# A nanobody along a strand of SAHV_0999

Let's begin with a valine. It sits in a strand of our target, the UPF0738 protein SAHV_0999 from Staphylococcus aureus, and it offers its backbone for hydrogen bonding, so a nanobody loop can lie alongside it like a neighbouring strand.

Here is the target: MRLYINEIKIKDDILYCYTEDSIKGLSEVGQMLVDSDNYAFAYTLDDGKAYAYLIFVQETWTMLHENTTKKIIINDELELTEFHQELTYILDNIKGNNNYGKEFVATVEETFDIE

And here is the starting nanobody: QVQLVESGGGLVQAGGSLRLSCAASGRTIIFQAMGWYRQAPGKQRELVAAITIDGRTEYGDFVKGRFTISRGNAKNTVYLQMNSLSVEDTAVYYCAASRELVLEGDDLWSVPYEYWGQGTQVTVSS

This is the structural model for those sequences.
Amino acid sequence: MRLYINEIKIKDDILYCYTEDSIKGLSEVGQMLVDSDNYAFAYTLDDGKAYAYLIFVQETWTMLHENTTKKIIINDELELTEFHQELTYILDNIKGNNNYGKEFVATVEETFDIE
Amino acid sequence: QVQLVESGGGLVQAGGSLRLSCAASGRTIIFQAMGWYRQAPGKQRELVAAITIDGRTEYGDFVKGRFTISRGNAKNTVYLQMNSLSVEDTAVYYCAASRELVLEGDDLWSVPYEYWGQGTQVTVSS
Repeated sequence: MRLYINEIKIKDDILYCYTEDSIKGLSEVGQMLVDSDNYAFAYTLDDGKAYAYLIFVQETWTMLHENTTKKIIINDELELTEFHQELTYILDNIKGNNNYGKEFVATVEETFDIE
Repeated sequence: QVQLVESGGGLVQAGGSLRLSCAASGRTIIFQAMGWYRQAPGKQRELVAAITIDGRTEYGDFVKGRFTISRGNAKNTVYLQMNSLSVEDTAVYYCAASRELVLEGDDLWSVPYEYWGQGTQVTVSS
């Protein structure tokens, strides 16, 4: 199940992120995945039985990069406590790694100021 | 850093069997896909078998039902049971894994595998 983030609001030390889908019954797993074909990152949730994925599409990346010290709260109800650490891990893995695809890697490196 | 470590390679007579194992070391990661590639001298690396976190499998055409891929209970361990081996199976076998989100119906051939082992030699004698 894919849950797309379609709005982000900044207030104080918090990024309030919204998806149109319900997140009731979902807890964070916390592992970040890559969807290189669609230029997105997926933060893993589960309901105790199956995985669900919060999708952060390319349009969200600049705001995420500019706000690395802020808490991430989804639909006013779920904090993503591992988000920034996991994003850092996956960006380090993408850096210079053309196994992800050269165009994708270049886009990520430019957007997140990696060099 | 995560490292993939292969084991179980070696010398075997044609018609024989081997079981390869691969495990991740370091930080606990649940990979979306894991698999085996092989490379014989003078040839390109080719997919042998791959398996997703939910158990979907794909095999290279040359496997022809002789090999079976499976995941261990730890979800970051993968096995390859190789039966009816022939001289053409002689190669270095590499474990590979991916944190790439895998869609239902995607070819596991096209998954970008970001993690690779050092390889284990399999040699089949006639």

Every structure and binding change I describe is a computational prediction, not an observation. Numbering runs sequentially along each chain, without an antibody scheme.

Our valine is target Val34, which pairs with the backbones of Arg99 and Leu101 in the binder's CDR3. Between them, binder Glu100 hydrogen-bonds to target Ser36. Over in CDR1, binder Arg27 forms a salt bridge with target Glu86. Mutations are always in the binder, and each mutant is built on the best design so far, which I'll call the baseline.

## CDR3 and the target strand

We set Glu100Ser with Leu101Tyr against the starting design, and predicted binding is inferior. Originally, Glu100 bonds to target Ser36, while Leu101 rests against target Asp35 and Tyr53. The mutant cannot be placed reliably, so I can't say what replaces those contacts.

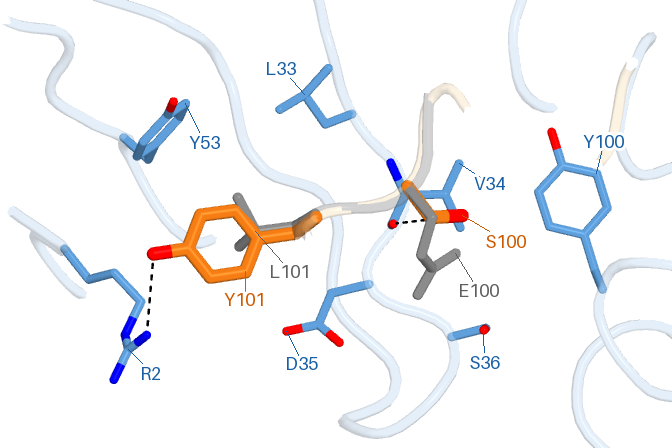
Leu101Tyr and Glu100Ser, with old side chains gray, new ones orange, and target residues including Val34, Ser36 and Tyr53 blue. The close-ups each come from a single predicted structure, whose polar contacts are dashed; the description keeps to bonds found in a majority of the models.

Next, Arg99Asn with Glu114Asp. Predicted direction of binding: upward. Position 99 gives up a salt bridge to target Glu86, keeps its bonds to the target's Met32 and Val34 backbones, and adds one to target Gln31. Asp114 touches target Tyr100, as the glutamate does, but also hydrogen-bonds to it and to target Asn93. Shorter side chains may place their polar groups better here, though neither mutation is isolated. We carry both forward.

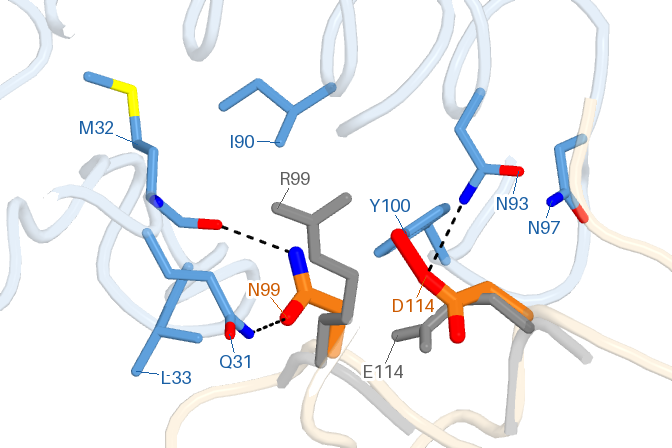
Arg99Asn and Glu114Asp with target Gln31, Met32, Asn93 and Tyr100.

## CDR1 and the two ends of CDR3

If I had to sum up the prediction for Ile30Arg with Asp114Leu in a word, it'd be worse. Leucine cannot make the aspartate's side-chain hydrogen bonds, and arginine adds charge where Ile30 has a backbone hydrogen bond with target Gln31. With no trustworthy model of this complex, either could be responsible.

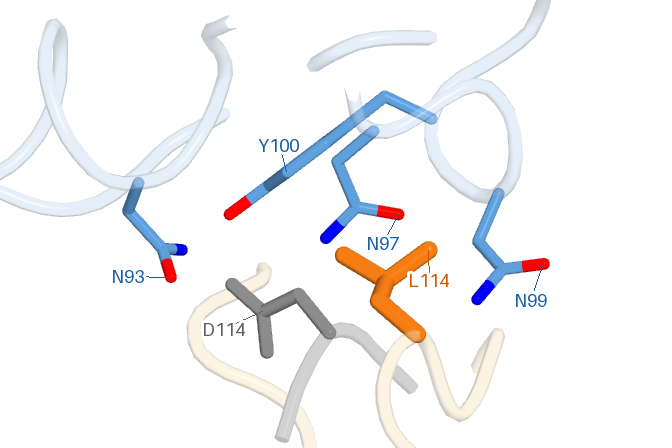
Asp114Leu with target Asn93, Asn97, Asn99 and Tyr100.

As a result of Gln32Tyr and Leu101Val, computed affinity holds. Position 32 leaves target Leu33 and only grazes target Gln31 and Tyr89. Val101 keeps the backbone pairing, trading target Tyr53 for Leu33. The nanobody shifts, bringing its Phe31 against target Val29 and Gln31, which may offset hydrogen bonds lost elsewhere. The baseline stays.

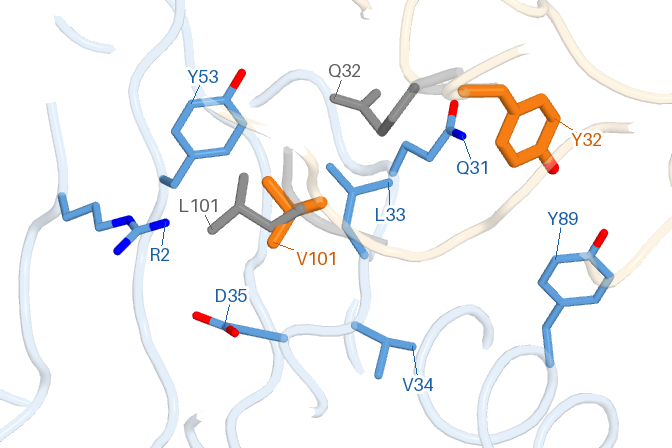
Leu101Val and Gln32Tyr with target Leu33, Val34, Tyr53 and Tyr89.

The predicted outcome for Gln32Thr with Asp114Tyr, compared with the baseline, is a wash. Threonine preserves the contact with target Leu33. Tyr114 loses the aspartate's hydrogen bonds but lies against target Asn99 and Tyr100, and CDR1 gains some packing. We keep neither mutation.

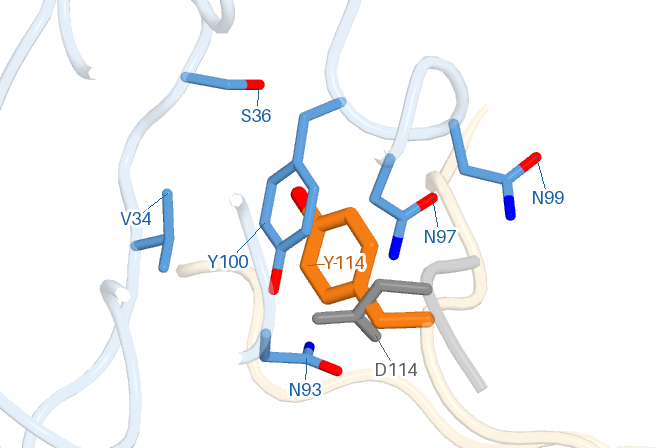
Asp114Tyr with target Asn93, Asn99 and Tyr100.

Set Gln32Val with Asp114Ile against the baseline, and modelled binding is indistinguishable. Val32 still meets target Leu33, and Ile114 sits against target Asn99 and Tyr100 without hydrogen bonds. We don't adopt them, but we learn that a hydrophobic residue at 114 can be tolerated, so hydrophobicity alone is unlikely to explain the earlier leucine mutant.

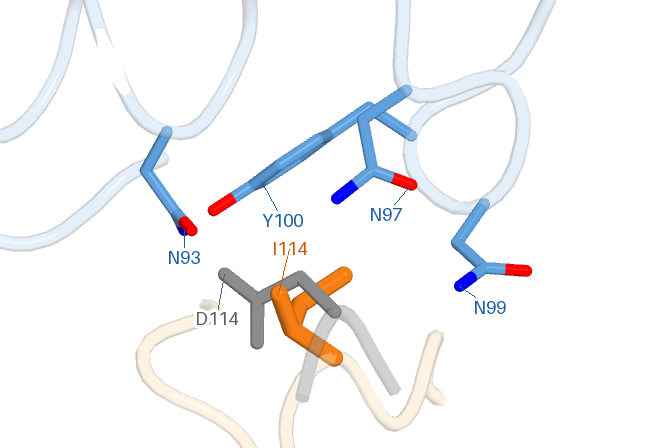
Asp114Ile with target Asn93, Asn97, Asn99 and Tyr100.

Now Arg27Trp with Leu101Gln. Predicted direction: steeply downward. Tryptophan removes the charge that pairs with target Glu86, while glutamine puts a polar amide where leucine meets target Tyr53. Both are plausible costs, but no dependable binding geometry emerges to check them against.

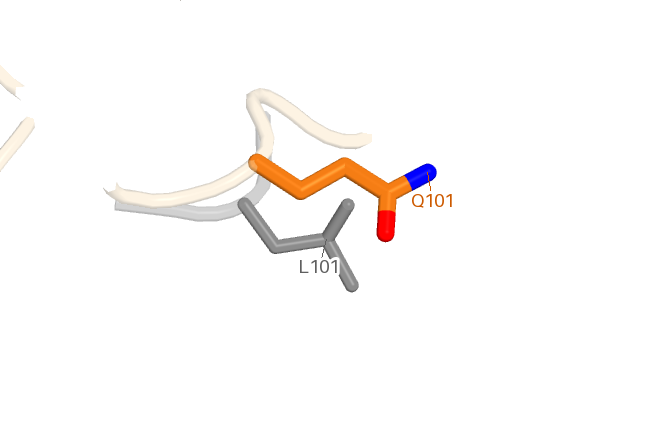
Leu101Gln, with the old binder laid onto the new pose and no target residue near enough to draw.

For Ile30Thr with Asn99Leu, the prediction in a word is neutral. Thr30 retains the backbone hydrogen bond with target Gln31. Leu99 drops the bonds to target Gln31 and Met32 but still pairs with Val34 and reaches the target's Ile90, perhaps exchanging polar contact for hydrophobic contact. The baseline is unchanged.

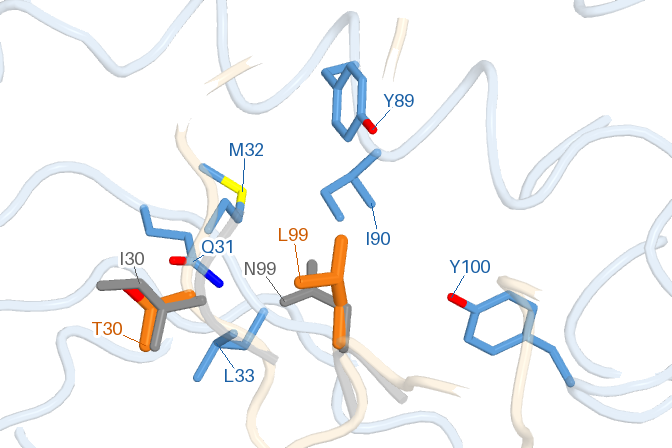
Asn99Leu and Ile30Thr with target Gln31, Met32, Leu33 and Ile90.

## Around the target's Gln31 and Ile90

With Thr28Asn and Gln32Met, predicted affinity increases greatly. Thr28 has no steady partner, whereas Asn28 makes a backbone hydrogen bond with target Gln31. Met32 leaves target Leu33 and just brushes Gln31. The nanobody resettles, so its Arg27 now reaches target Gln31 and the Met32 backbone, and its Phe31 meets target Val29. Meanwhile, binder Ile30 loses its bond with target Gln31, and binder Asn99 its bonds to target Gln31 and Met32. I suspect the gain lies in this reseating of CDR1. This is our new baseline.

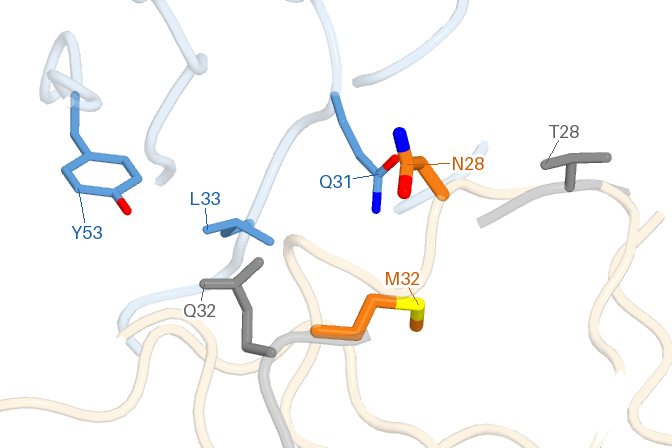
Gln32Met and Thr28Asn with target Gln31, Leu33 and Tyr53.

The computed outcome for Asn28Thr with Asn99Arg, both returns to starting residues, is a loss. Arg99 regains its salt bridge to target Glu86, but Thr28 loses the bond with target Gln31, and binder Arg27 lets go of target Gln31 and Met32. An extra salt bridge evidently doesn't guarantee a better design.

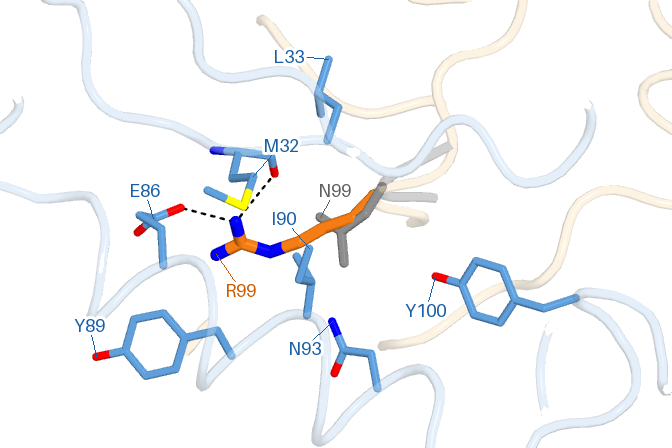
Asn99Arg with target Met32, Glu86 and Ile90.

We compare Asn99Gln plus Asp114Glu with the baseline, and expected binding is inferior. Each side chain grows by one methylene. Gln99 trades target Ile90 for a hydrogen bond to target Tyr100, while Glu114 loses its own bond to that tyrosine and makes backbone bonds with target Asn97 and Asn99. Binder Pro112 comes away from target Asn99 and Tyr100, suggesting the extra length disturbs the fit.

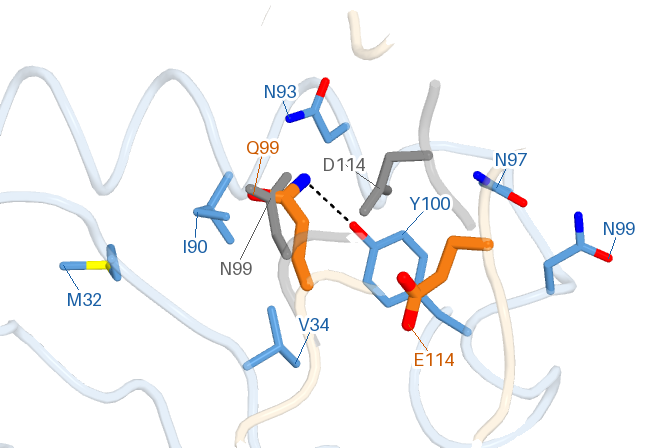
Asn99Gln and Asp114Glu with target Ile90, Asn97, Asn99 and Tyr100.

Take Phe31Leu with Asn99Gln. Predicted direction: downward. Leu31 touches the same target residues as the phenylalanine, Val29, Gln31 and Tyr51, and Gln99 keeps target Val34 and Ile90. Those contacts don't explain the drop, although binder Arg27 again loses its bond to target Met32.

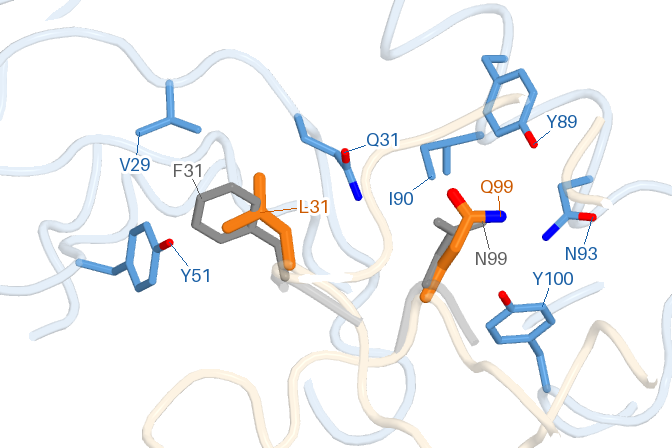
Asn99Gln and Phe31Leu with target Val29, Gln31, Tyr51 and Ile90.

If I had to sum up Asn99Tyr with Glu100Thr, the prediction is far worse. Tyr99 keeps the backbone pairing and lies against target Ile90 and Asn93, but Thr100 loses the glutamate's hydrogen bonds to target Ser36. CDR1 also loses its bonds with target Gln31 and Met32, so the damage seems to span both loops.

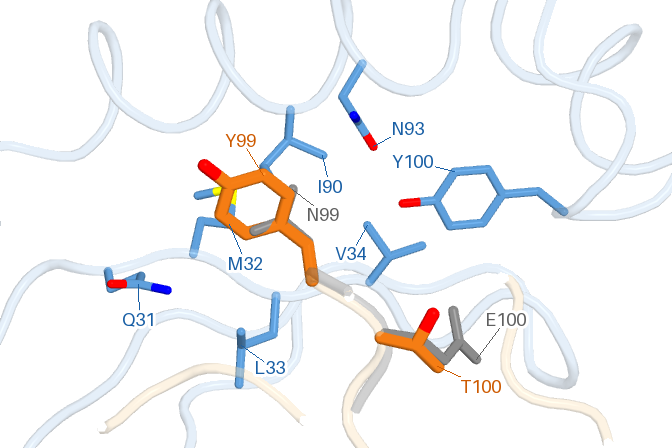
Asn99Tyr and Glu100Thr with target Val34, Ile90, Asn93 and Tyr100.

## The target's Glu86 helix and Ser36 loop

As a result of Arg27Leu and Leu101Phe, modelled affinity decreases. Phe101 keeps the leucine's contacts and adds target Asp35. Leu27, however, only skims target Gln31, giving up the arginine's hold on target Glu86, Tyr89 and Met32. That makes position 27 my suspect, though the pair can't prove it.

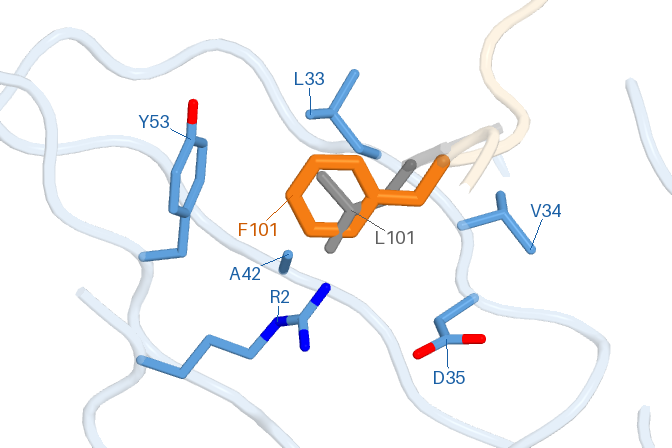
Leu101Phe with target Leu33, Val34, Asp35 and Tyr53.

For Glu100Ile with Leu103Asp, the predicted outcome against the baseline is a loss. Ile100 abandons target Ser36 for target Tyr100. Asp103 turns a faint contact with target Arg2 into a salt bridge and bonds to target Asn38, but it sits near the target's Asp35 and Asp37. So one acid leaves that acidic patch, another arrives, and the serine bonds are gone.

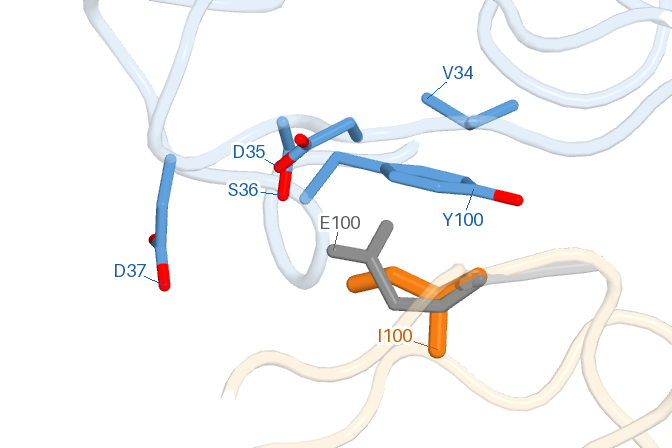
Glu100Ile with target Asp35, Ser36, Asp37 and Tyr100.

Set Arg27Phe with Glu100Ile against the baseline, and computed binding is far inferior. Phe27 loses the salt bridge to target Glu86 and hardly reaches target Gln31. Ile100 leans on target Val34 and Tyr100 instead of bonding to Ser36. Hydrophobic side chains appear to be poor substitutes for these polar anchors.

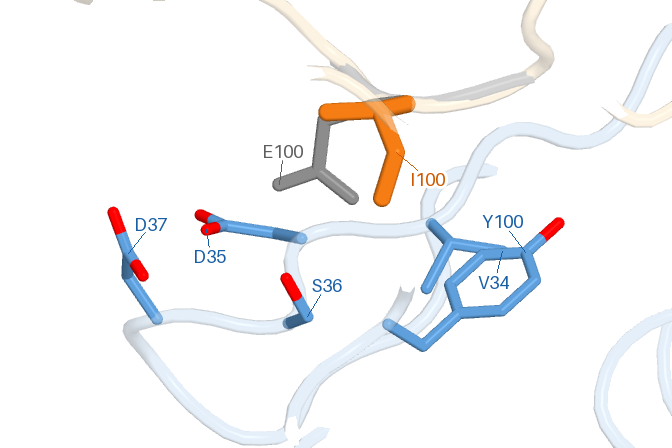
Glu100Ile with target Val34, Ser36 and Tyr100.

Now Asn28Arg with Asn99Gln. Direction of predicted binding: downward. Arg28 loses the backbone bond with target Gln31, making only glancing contact there and at target Val29. Gln99 keeps the asparagine's partners, yet binder Arg27 loses its bond to target Met32, as in the other Gln99 mutants. The longer amide may be unsettling CDR1.

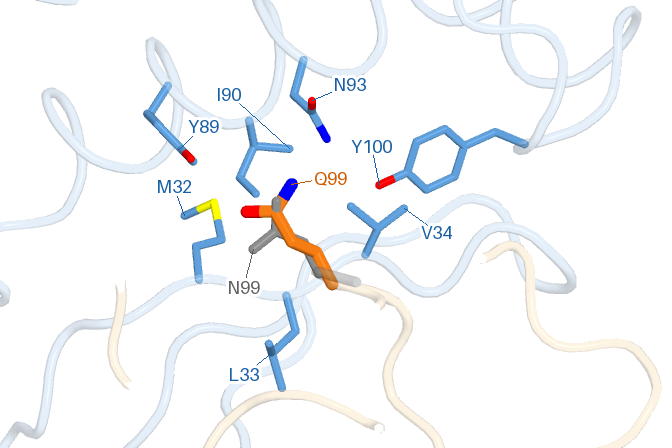
Asn99Gln with target Met32, Val34 and Ile90.

Summing up Arg27His with Tyr115Met, the prediction is slightly better. Histidine replaces the salt bridge to target Glu86 with a hydrogen bond and close packing, and stays against target Gln31 and Tyr89, though the Met32 bond goes. Met115 gives up the tyrosine's hydrogen bonds to target Tyr89 and Asn93, while binder Val2 settles against that Tyr89. Histidine may suit this spot because its ring can both pack and bond to the acid. We keep both mutations.

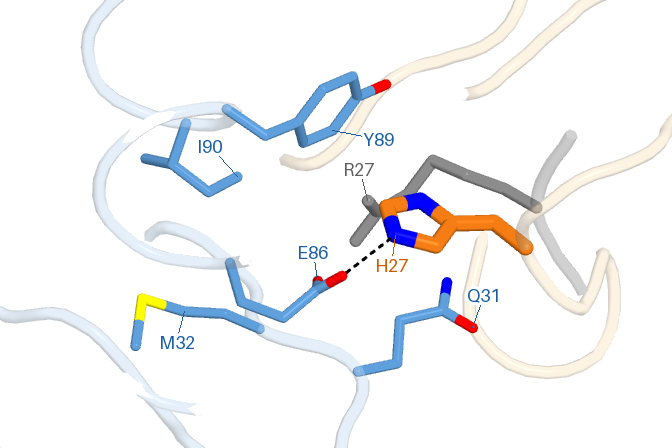
Arg27His with target Gln31, Glu86 and Tyr89.

## The whole interface

That mutant is the best design overall, carrying Arg27His, Thr28Asn, Gln32Met, Arg99Asn, Glu114Asp and Tyr115Met. It is predicted to bind far better than the start, with moderate confidence in the modelled interface.

Here is its sequence: QVQLVESGGGLVQAGGSLRLSCAASGHNIIFMAMGWYRQAPGKQRELVAAITIDGRTEYGDFVKGRFTISRGNAKNTVYLQMNSLSVEDTAVYYCAASNELVLEGDDLWSVPYDMWGQGTQVTVSS

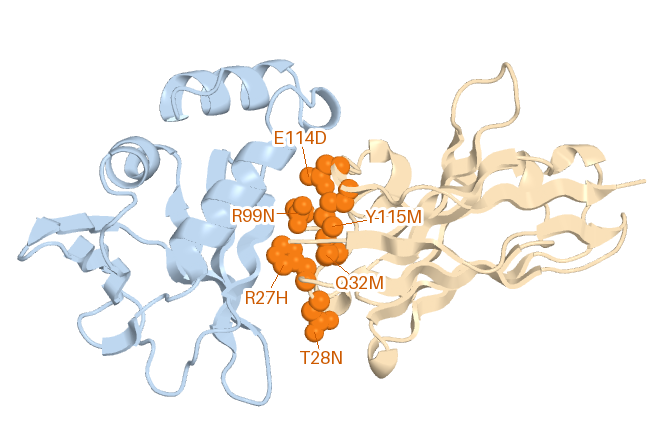
The final complex, with the target pale blue, the binder pale orange and side chains that differ from the start as orange spheres.

So what does this target want? The mutations come in pairs, so each preference is an inference. The predictions favor a CDR3 whose backbone pairs with target Val34 through positions 99 and 101. They favor asparagine at 99, with leucine tolerated on an earlier baseline, and a hydrophobic residue such as leucine at 101. At binder position 100 they favor glutamate bonding to target Ser36, despite the acids nearby. Binder Pro112 and Asp114 cover target Tyr100, with some latitude at 114.

In CDR1, they favor histidine or arginine at 27 to engage target Glu86, asparagine at 28 beside target Gln31, and phenylalanine at 31 against target Val29 and Tyr51. They argue against hydrophobic replacements at 27, against arginine, glutamine or tyrosine at 99, and against giving up the hydrogen bonds to target Ser36.